Contact chemistry of a nanobody on an HTH cro/C1-type domain

The target is the HTH cro/C1-type domain-containing protein from Anaerostipes, which may be one domain of a longer chain.

Target sequence: MRIFLWEIREEQGYSLRNLEKYTGISHMHIYDIERGLVSPTLEEIEKLAGVMRISPYRLFDFRPGIQVNQAN

The binder is a nanobody, numbered sequentially along the chain shown. Starting design: EVQLVESGGGLVQPGGSLRLSCAASGGTSIIYVMGWFRQAPGKEREFVAAISLRSGNAAYADSVKGRFTISADNSKNTAYLQMNSLKPEDTAVYYCAKYDLGRVSDWGQGTLVTVSS

Here is the predicted structure of the unmutated complex.
Amino acid sequence: MRIFLWEIREEQGYSLRNLEKYTGISHMHIYDIERGLVSPTLEEIEKLAGVMRISPYRLFDFRPGIQVNQAN
Amino acid sequence: EVQLVESGGGLVQPGGSLRLSCAASGGTSIIYVMGWFRQAPGKEREFVAAISLRSGNAAYADSVKGRFTISADNSKNTAYLQMNSLKPEDTAVYYCAKYDLGRVSDWGQGTLVTVSS
């Protein structure tokens, strides 16, 4: 699974604490998700995608061999 | 449609340094995130580093942390990659990238970096 949360969050101008405020997910946990240190639950994916008004498939890509690799 | 122009590639000995530049021009969209990828012969293109022009925050591939530094000049839509302590494994064509909606939307032409004695 590839994680694009950092890129989209930075594009939209959300801080980690902003996302914590709106999702209830700890900013430390969001940081770990961005870095690929922990896997998000389906509930966490729904909350993040909902707040950021973007498809969950934009935030997370489950297809192997995509053209773009992101930092953890 | 944005144009990305890389410069600064070349031949350097192991342990040496290079600084890459990427200037973005054209296009109508504000650029919020730029990055660098690299592709060695026979390998897939891989992420190196990215920077937010909005916040100044950066992200790095594990293989370059502590050796490479990405920076930006927002007024020029330009990203820089300072590469220190270069290794033969860093030999690749380095591509500048502009992001949109979390994915690379535009690529530069590439600049060759060769690290060899």

Both the structures and the verdicts on binding below were computed from modelled complexes, not measured in a laboratory.

The first design combined two mutations in the nanobody, Ser55 to Tyr in CDR2 and Tyr99 to Ser in CDR3. In the starting design, Ser55 hydrogen-bonded to the target's Glu10, while the ring of Tyr99 lay against the target's Glu7. The predicted effect was strongly negative, and the starting design was retained. The model no longer placed the nanobody reliably, so no new contacts can be described. One plausible reason is that the pair put a bulky ring where a small polar group had fitted and removed a ring that had been in use, though the two effects cannot be separated.

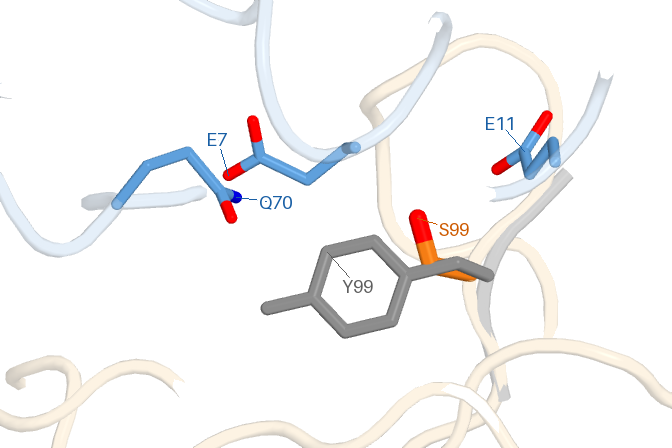
Close-up of Tyr99 to Ser laid onto the earlier design's pose, with the old side chain in gray, the new one in orange and the target's Glu7, Glu11 and Gln70 in blue. In every panel, a dashed line is a polar contact in that particular model; a bond that most other predictions lack is treated as absent in the text.

The second design, also built on the starting sequence, carried Arg54 to Glu in CDR2 and Gly102 to Tyr in CDR3. The side chain of Arg54 had hydrogen-bonded to the target's backbone at Glu11 and Gln12 and packed on Gly13. Gly102 had used its own backbone to hydrogen-bond to Glu11. Predicted affinity decreased sharply, and the starting design remained the best so far. The modelled binding arrangement was lost. Glu54 would bring negative charge to an already acidic stretch of the target, and Tyr102 would add bulk where there had been no side chain; either could have contributed.

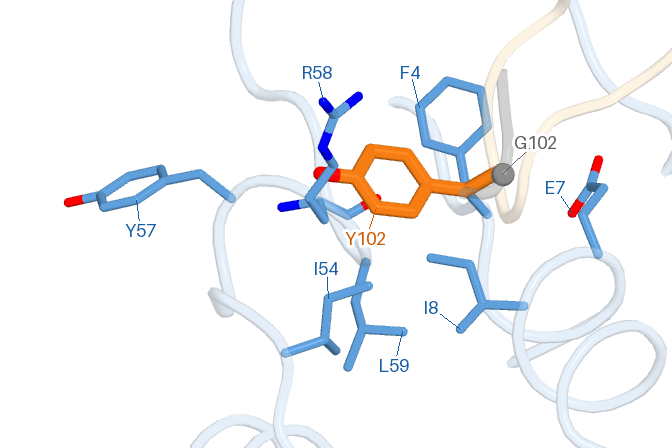
Close-up of Gly102 to Tyr laid onto the earlier design's pose, with the target's Phe4, Glu7, Ile8, Ile54, Tyr57, Arg58 and Leu59.

Next came a single mutation in CDR2, Asn57 to Ile. Asn57 both hydrogen-bonded to the target's Glu10 and packed against it. The predicted effect was strongly negative, so Asn57 was kept. No trustworthy placement emerged for the new design. Because nothing else had changed, the loss can be assigned to this position: isoleucine is of similar size but cannot hydrogen-bond through its side chain, which probably left Glu10 without a polar partner.

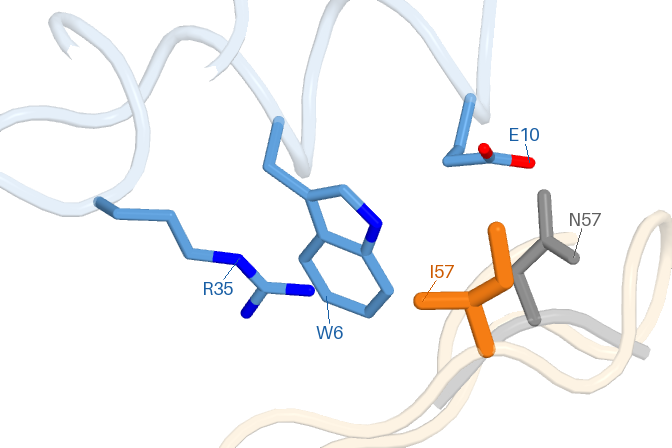
Close-up of Asn57 to Ile with the target's Trp6, Glu10 and Arg35.

The fourth design changed two CDR3 residues, Leu101 to Gly and Arg103 to Glu. Leu101 had contacted the target's Glu11 through a backbone hydrogen bond. Arg103 had packed on Phe4 and hydrogen-bonded through its side chain to the backbone of Tyr57 and Arg58, despite lying close to the like-charged side chain of Arg58. Predicted affinity fell steeply, and the starting design again stayed in place. The interface could not be modelled with confidence. A glutamate might have seemed suited to Arg58, but it is shorter than arginine and reverses the charge, so it may not have replaced the original contacts. This pair alone cannot show what the glycine did.

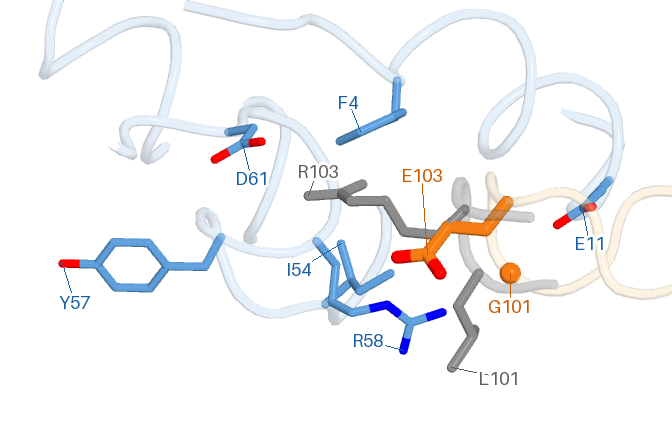
Close-up of Arg103 to Glu and Leu101 to Gly with the target's Phe4, Glu11, Ile54, Tyr57, Arg58 and Asp61.

In the fifth design, Leu101 to Gly was paired with Ala59 to Phe at the end of CDR2. Ala59 had made a small packing contact with the target's Trp6, and Leu101 had its backbone hydrogen bond to Glu11. The predicted effect was positive, and this became the best design so far. Phe59 packed on Trp6, Glu34 and Arg35. Gly101 kept the backbone bond to Glu11 and added one to Arg58, while neighbouring Asp100 gained a backbone bond to Glu11. The larger aromatic surface at position 59 is a likely contributor, but the glycine may have helped too.

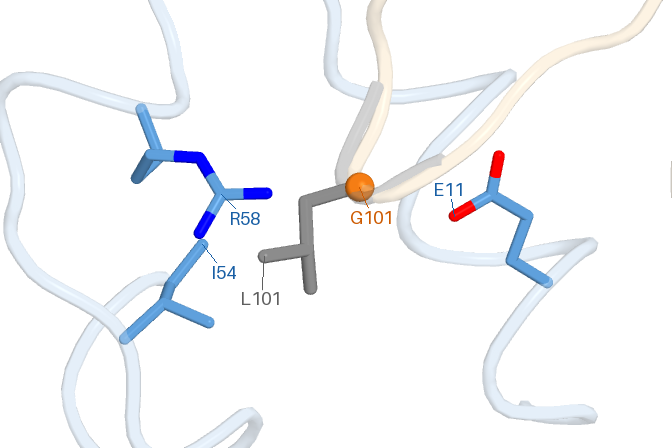
Close-up of Leu101 to Gly with the target's Glu11, Ile54 and Arg58.

The sixth design returned to CDR3 with one mutation, Arg103 to Asn. Arg103 still packed on Phe4 and hydrogen-bonded to the backbone of Tyr57 and Arg58. Predicted affinity decreased markedly, and Arg103 was retained. Asn103 had no lasting contact with the target. Asparagine can hydrogen-bond, so polarity alone was evidently not enough; its shorter reach is the likelier explanation.

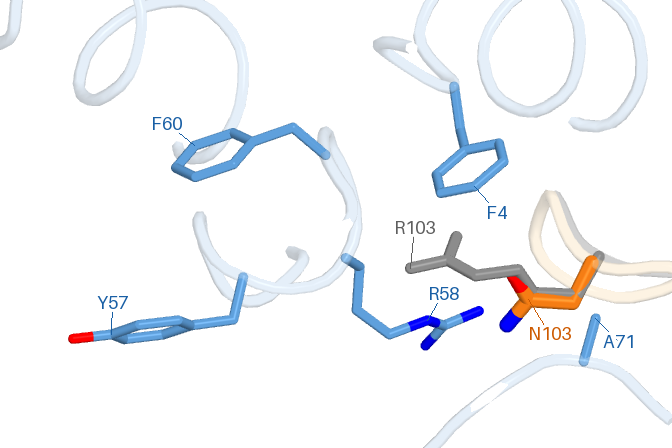
Close-up of Arg103 to Asn with the target's Phe4, Tyr57, Arg58, Phe60 and Ala71.

The seventh design combined Tyr32 to Arg in CDR1 with Phe59 back to Ala. Tyr32 had packed on the target's Glu11, and Phe59 covered Trp6, Glu34 and Arg35. The predicted effect was negative, so both Tyr32 and Phe59 stayed. Arg32 still packed on Glu11, but Ala59 reached only Trp6. The backbone bond from Asp100 to Glu11 disappeared, and the framework residue Lys65 now sat near the like-charged Arg35. The lost aromatic surface offers a reasonable explanation, although two residues had changed.

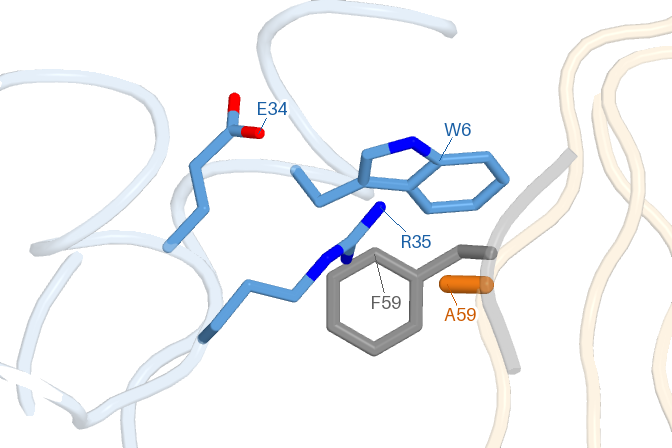
Close-up of Phe59 to Ala with the target's Trp6, Glu34 and Arg35.

The eighth design tested Ser55 to Thr together with Phe59 to Tyr, both in CDR2. Ser55 hydrogen-bonded to Glu10, and Phe59 packed as before. Predicted affinity decreased, leaving the best design so far unchanged. Yet Thr55 kept its bond to Glu10, Tyr59 packed on Trp6 and Arg35 and hydrogen-bonded to the backbone of Glu34, and Arg54 gained a bond to the backbone of Glu10. The listed contacts do not explain the decline; they show only that extra hydrogen bonds did not guarantee a better prediction.

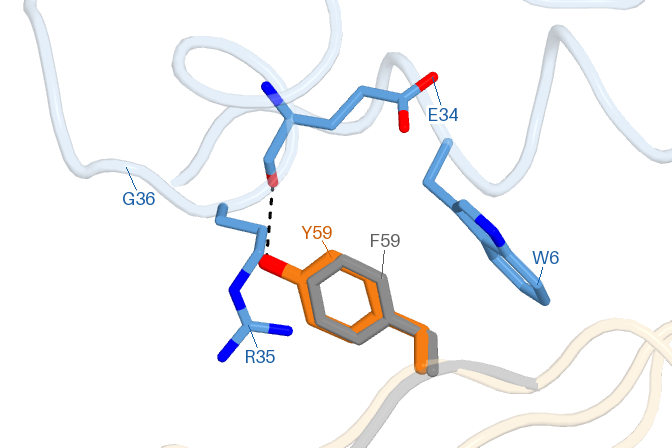
Close-up of Phe59 to Tyr with the target's Trp6, Glu34, Arg35 and Gly36.

The ninth design isolated position 59 with Phe59 to Glu, replacing the ring that packed on Trp6, Glu34 and Arg35. The predicted effect was negative, and phenylalanine was kept. Glu59 formed a salt bridge with Arg35 and still touched Trp6, but it also lay near the like-charged Glu34. The new ionic contact probably did not repay the loss of aromatic packing and the nearby repulsion.

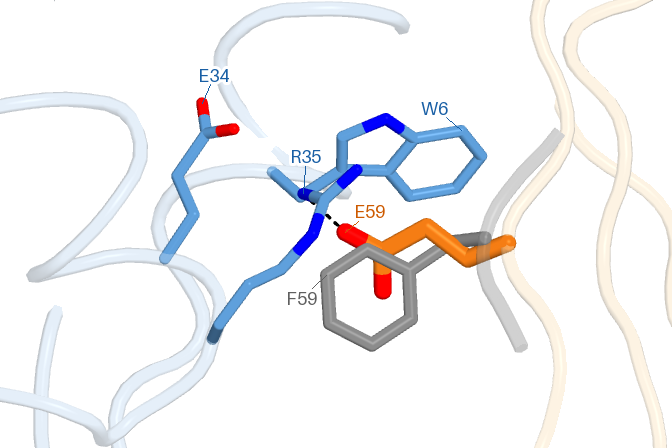
Close-up of Phe59 to Glu with the target's Trp6, Glu34 and Arg35.

The tenth design brought together Tyr32 to Arg in CDR1 and Ser105 to Asp in CDR3. Tyr32 packed on Glu11, whereas Ser105 had no steady contact with the target. Predicted affinity increased, and both mutations were carried forward. Arg32 packed on Glu11, Asp105 remained without a steady contact, and Val33 lost its packing on Glu10. Arginine's positive charge may suit acidic Glu11, but the contacts do not settle which mutation produced the gain.

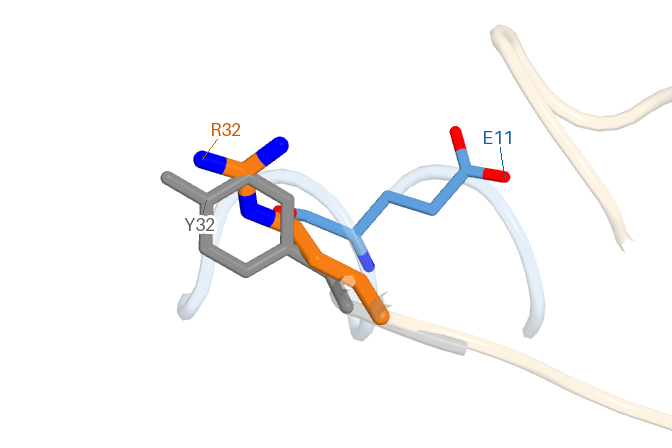
Close-up of Tyr32 to Arg with the target's Glu11.

The eleventh design made one CDR2 mutation, Ala50 to Met. Ala50 packed lightly on the target's Trp6. The predicted effect was positive, and Met50 joined the best design so far. The longer side chain packed on both Trp6 and Glu7, while Val33 gave up a contact with Trp6. Methionine's greater nonpolar reach probably accounts for the improvement.

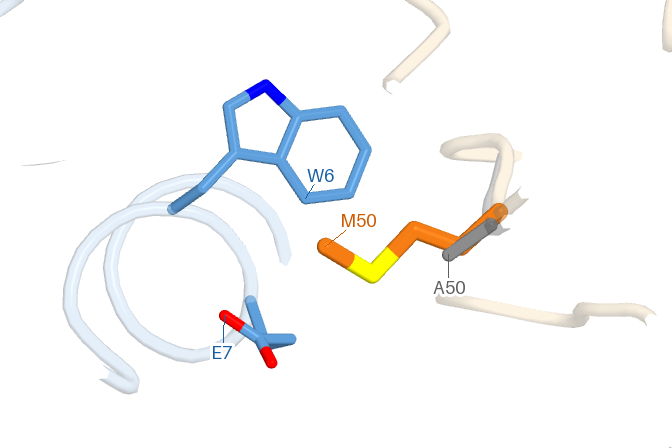
Close-up of Ala50 to Met with the target's Trp6 and Glu7.

The twelfth design paired Arg32 to Ile in CDR1 with Asn57 to Tyr in CDR2. Arg32 packed on Glu11, and Asn57 hydrogen-bonded to and packed on Glu10. Predicted affinity dropped sharply, and neither mutation was adopted. A dependable arrangement was again missing. Tyrosine retains some polarity but is much larger than asparagine, so poor fit at position 57 is plausible; the change at position 32 leaves that uncertain.

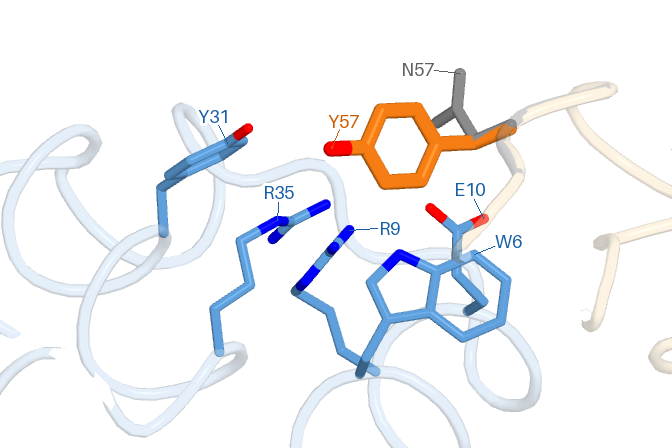
Close-up of Asn57 to Tyr laid onto the earlier design's pose, with the target's Trp6, Arg9, Glu10, Tyr31 and Arg35.

In the thirteenth design, Ile51 to Val in CDR2 accompanied Tyr99 to His in CDR3. Ile51 made only marginal contact with Trp6, while Tyr99 packed on Glu7. The predicted effect was strongly negative, and both original residues remained. The model gave no reliable contacts for either replacement. Histidine is aromatic but smaller than tyrosine, so lost packing at Glu7 is a possible cause, not an isolated one.

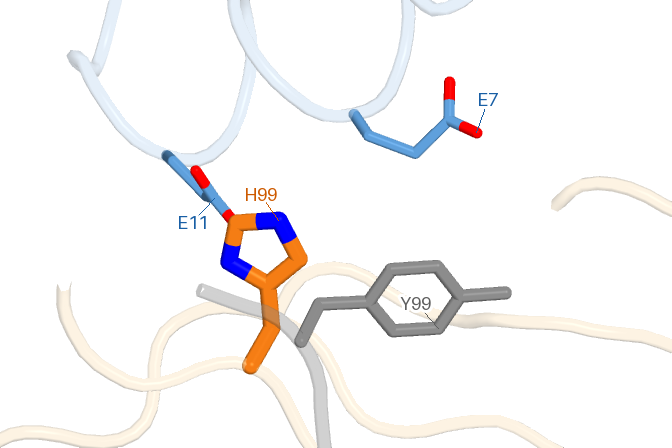
Close-up of Tyr99 to His laid onto the earlier design's pose, with the target's Glu7 and Glu11.

The fourteenth design contained Met50 to Lys and Arg54 to Gln, both in CDR2. Met50 packed on Trp6 and Glu7, and Arg54 now packed on Gly13. Predicted affinity decreased greatly, so Met50 and Arg54 were retained. The nanobody's placement became uncertain. Lysine is long and could complement acidic Glu7, but its charged end is less suited than methionine to nonpolar packing on Trp6; the simultaneous loss of Arg54 may also have mattered.

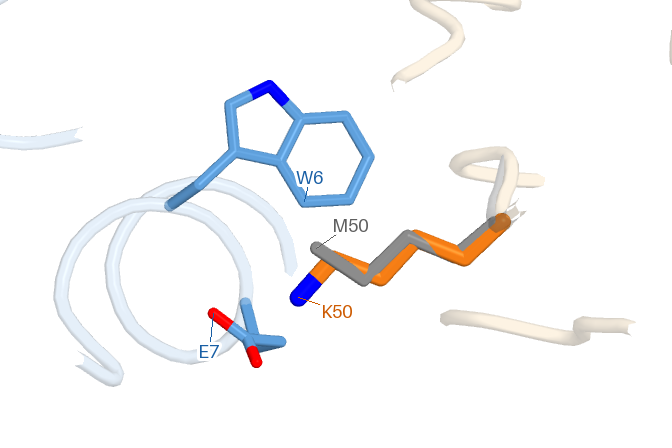
Close-up of Met50 to Lys laid onto the earlier design's pose, with the target's Trp6 and Glu7.

The fifteenth design altered neighbouring CDR1 residues, Arg32 to Leu and Val33 to Ile. Both original side chains packed on Glu11. The predicted effect was essentially neutral, and the best design so far was left as it was. Leu32 kept the contact with Glu11, while Ile33 packed on Trp6, Glu7 and Glu11. The wider contact of the larger Ile33 brought no clear net benefit, and a positive charge at position 32 did not appear indispensable in this pairing.

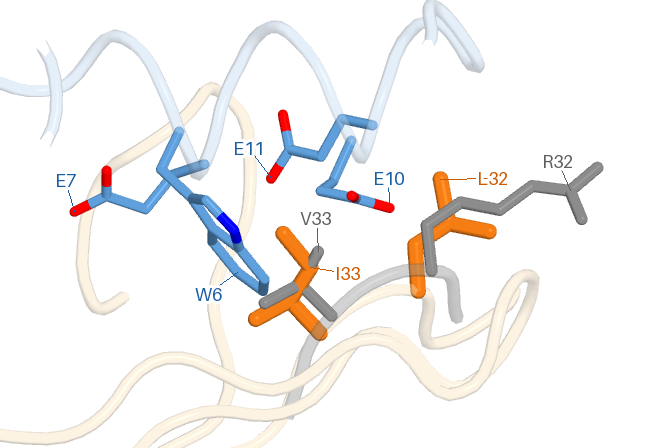
Close-up of Val33 to Ile and Arg32 to Leu with the target's Trp6, Glu7, Glu10 and Glu11.

The sixteenth design reversed two earlier changes, Arg32 to Tyr and Met50 to Ala. Arg32 packed on Glu11, and Met50 on Trp6 and Glu7. Predicted affinity decreased, and the arginine and methionine stayed. Tyr32 still packed on Glu11, but Ala50 reached only Trp6. Val33 regained contact with Trp6, while Asn57 lost its packing on Glu10. The shorter side chain at position 50 is a likely contributor, consistent with the earlier single mutation there.

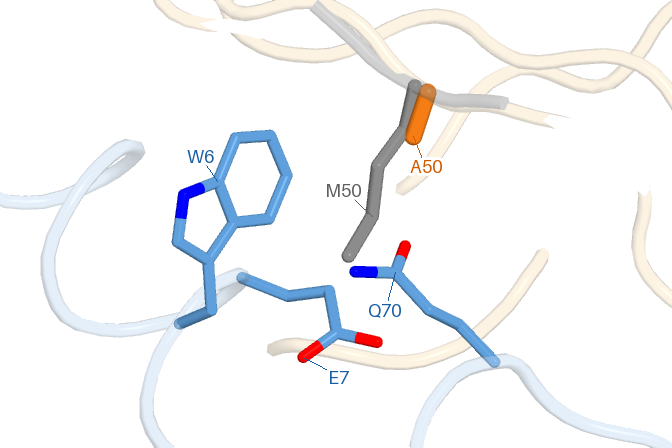
Close-up of Met50 to Ala with the target's Trp6, Glu7 and Gln70.

The seventeenth design combined Asn57 to Arg in CDR2 with Tyr99 to Glu in CDR3. Asn57 hydrogen-bonded to and packed on Glu10, and Tyr99 packed on Glu7. The predicted effect was strongly negative, and the mutations were not kept. No convincing interface was recovered. Glu99 would place negative charge near Glu7, a likely source of repulsion, while the much larger Arg57 may not have fitted even though its charge is opposite to that of Glu10.

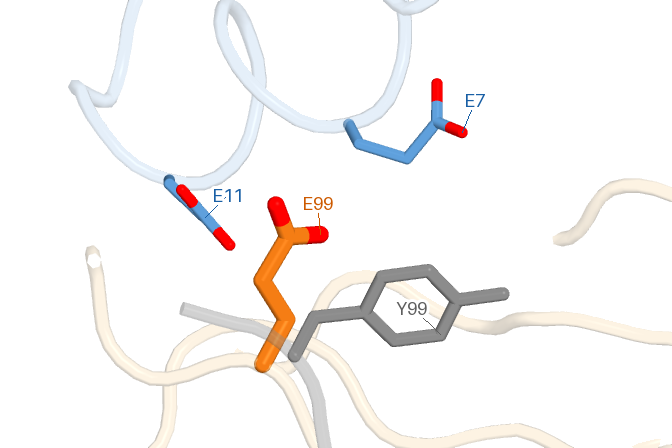
Close-up of Tyr99 to Glu laid onto the earlier design's pose, with the target's Glu7 and Glu11.

The best design overall was therefore the one completed by Ala50 to Met. It carried Arg32, Met50, Phe59, Gly101 and Asp105, and its predicted affinity was far higher than that of the starting design, with a confidently modelled interface.

Final design: EVQLVESGGGLVQPGGSLRLSCAASGGTSIIRVMGWFRQAPGKEREFVAMISLRSGNAFYADSVKGRFTISADNSKNTAYLQMNSLKPEDTAVYYCAKYDGGRVDDWGQGTLVTVSS

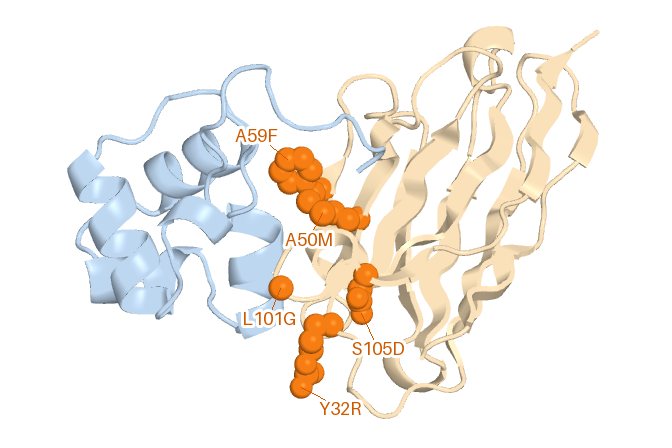
The whole final complex, with the target in pale blue, the nanobody in pale orange and the side chains that differ from the start as orange spheres.

Taken together, the predictions favor a binder that meets this target's nonpolar and acidic features with different kinds of side chain. Around the target's Trp6, they favor a long nonpolar residue at binder position 50 and phenylalanine at 59. Methionine also reaches Glu7, and Phe59 reaches Arg35. Alanine at either position gives up reach, and the salt bridge made by Glu59 was no substitute for the ring.

Beside the target's Glu10, the predictions favor a compact polar residue at binder position 57. Asparagine was retained throughout; isoleucine failed alone, while tyrosine and arginine failed in combinations. Ser55 also bonds to Glu10, but its replacements were never tested alone. Near Glu7, Tyr99 is the safer choice, since designs with serine, histidine or glutamate there all fared far worse, each alongside another change.

At the target's Phe4 and Arg58, the predictions favor keeping Arg103, whose long side chain combines packing with hydrogen bonding to the target's backbone. In the same loop, Gly101 and Gly102 contact Glu11 through their own backbones, so a large side chain is not needed for those bonds. Position 32 is more permissive: tyrosine, arginine and leucine all packed on Glu11, and the advantage of arginine remains tied to Asp105. Above all, the predictions advise against adding negative charge near the target's glutamates, or trading a well-packed side chain for a new polar contact without checking what is lost.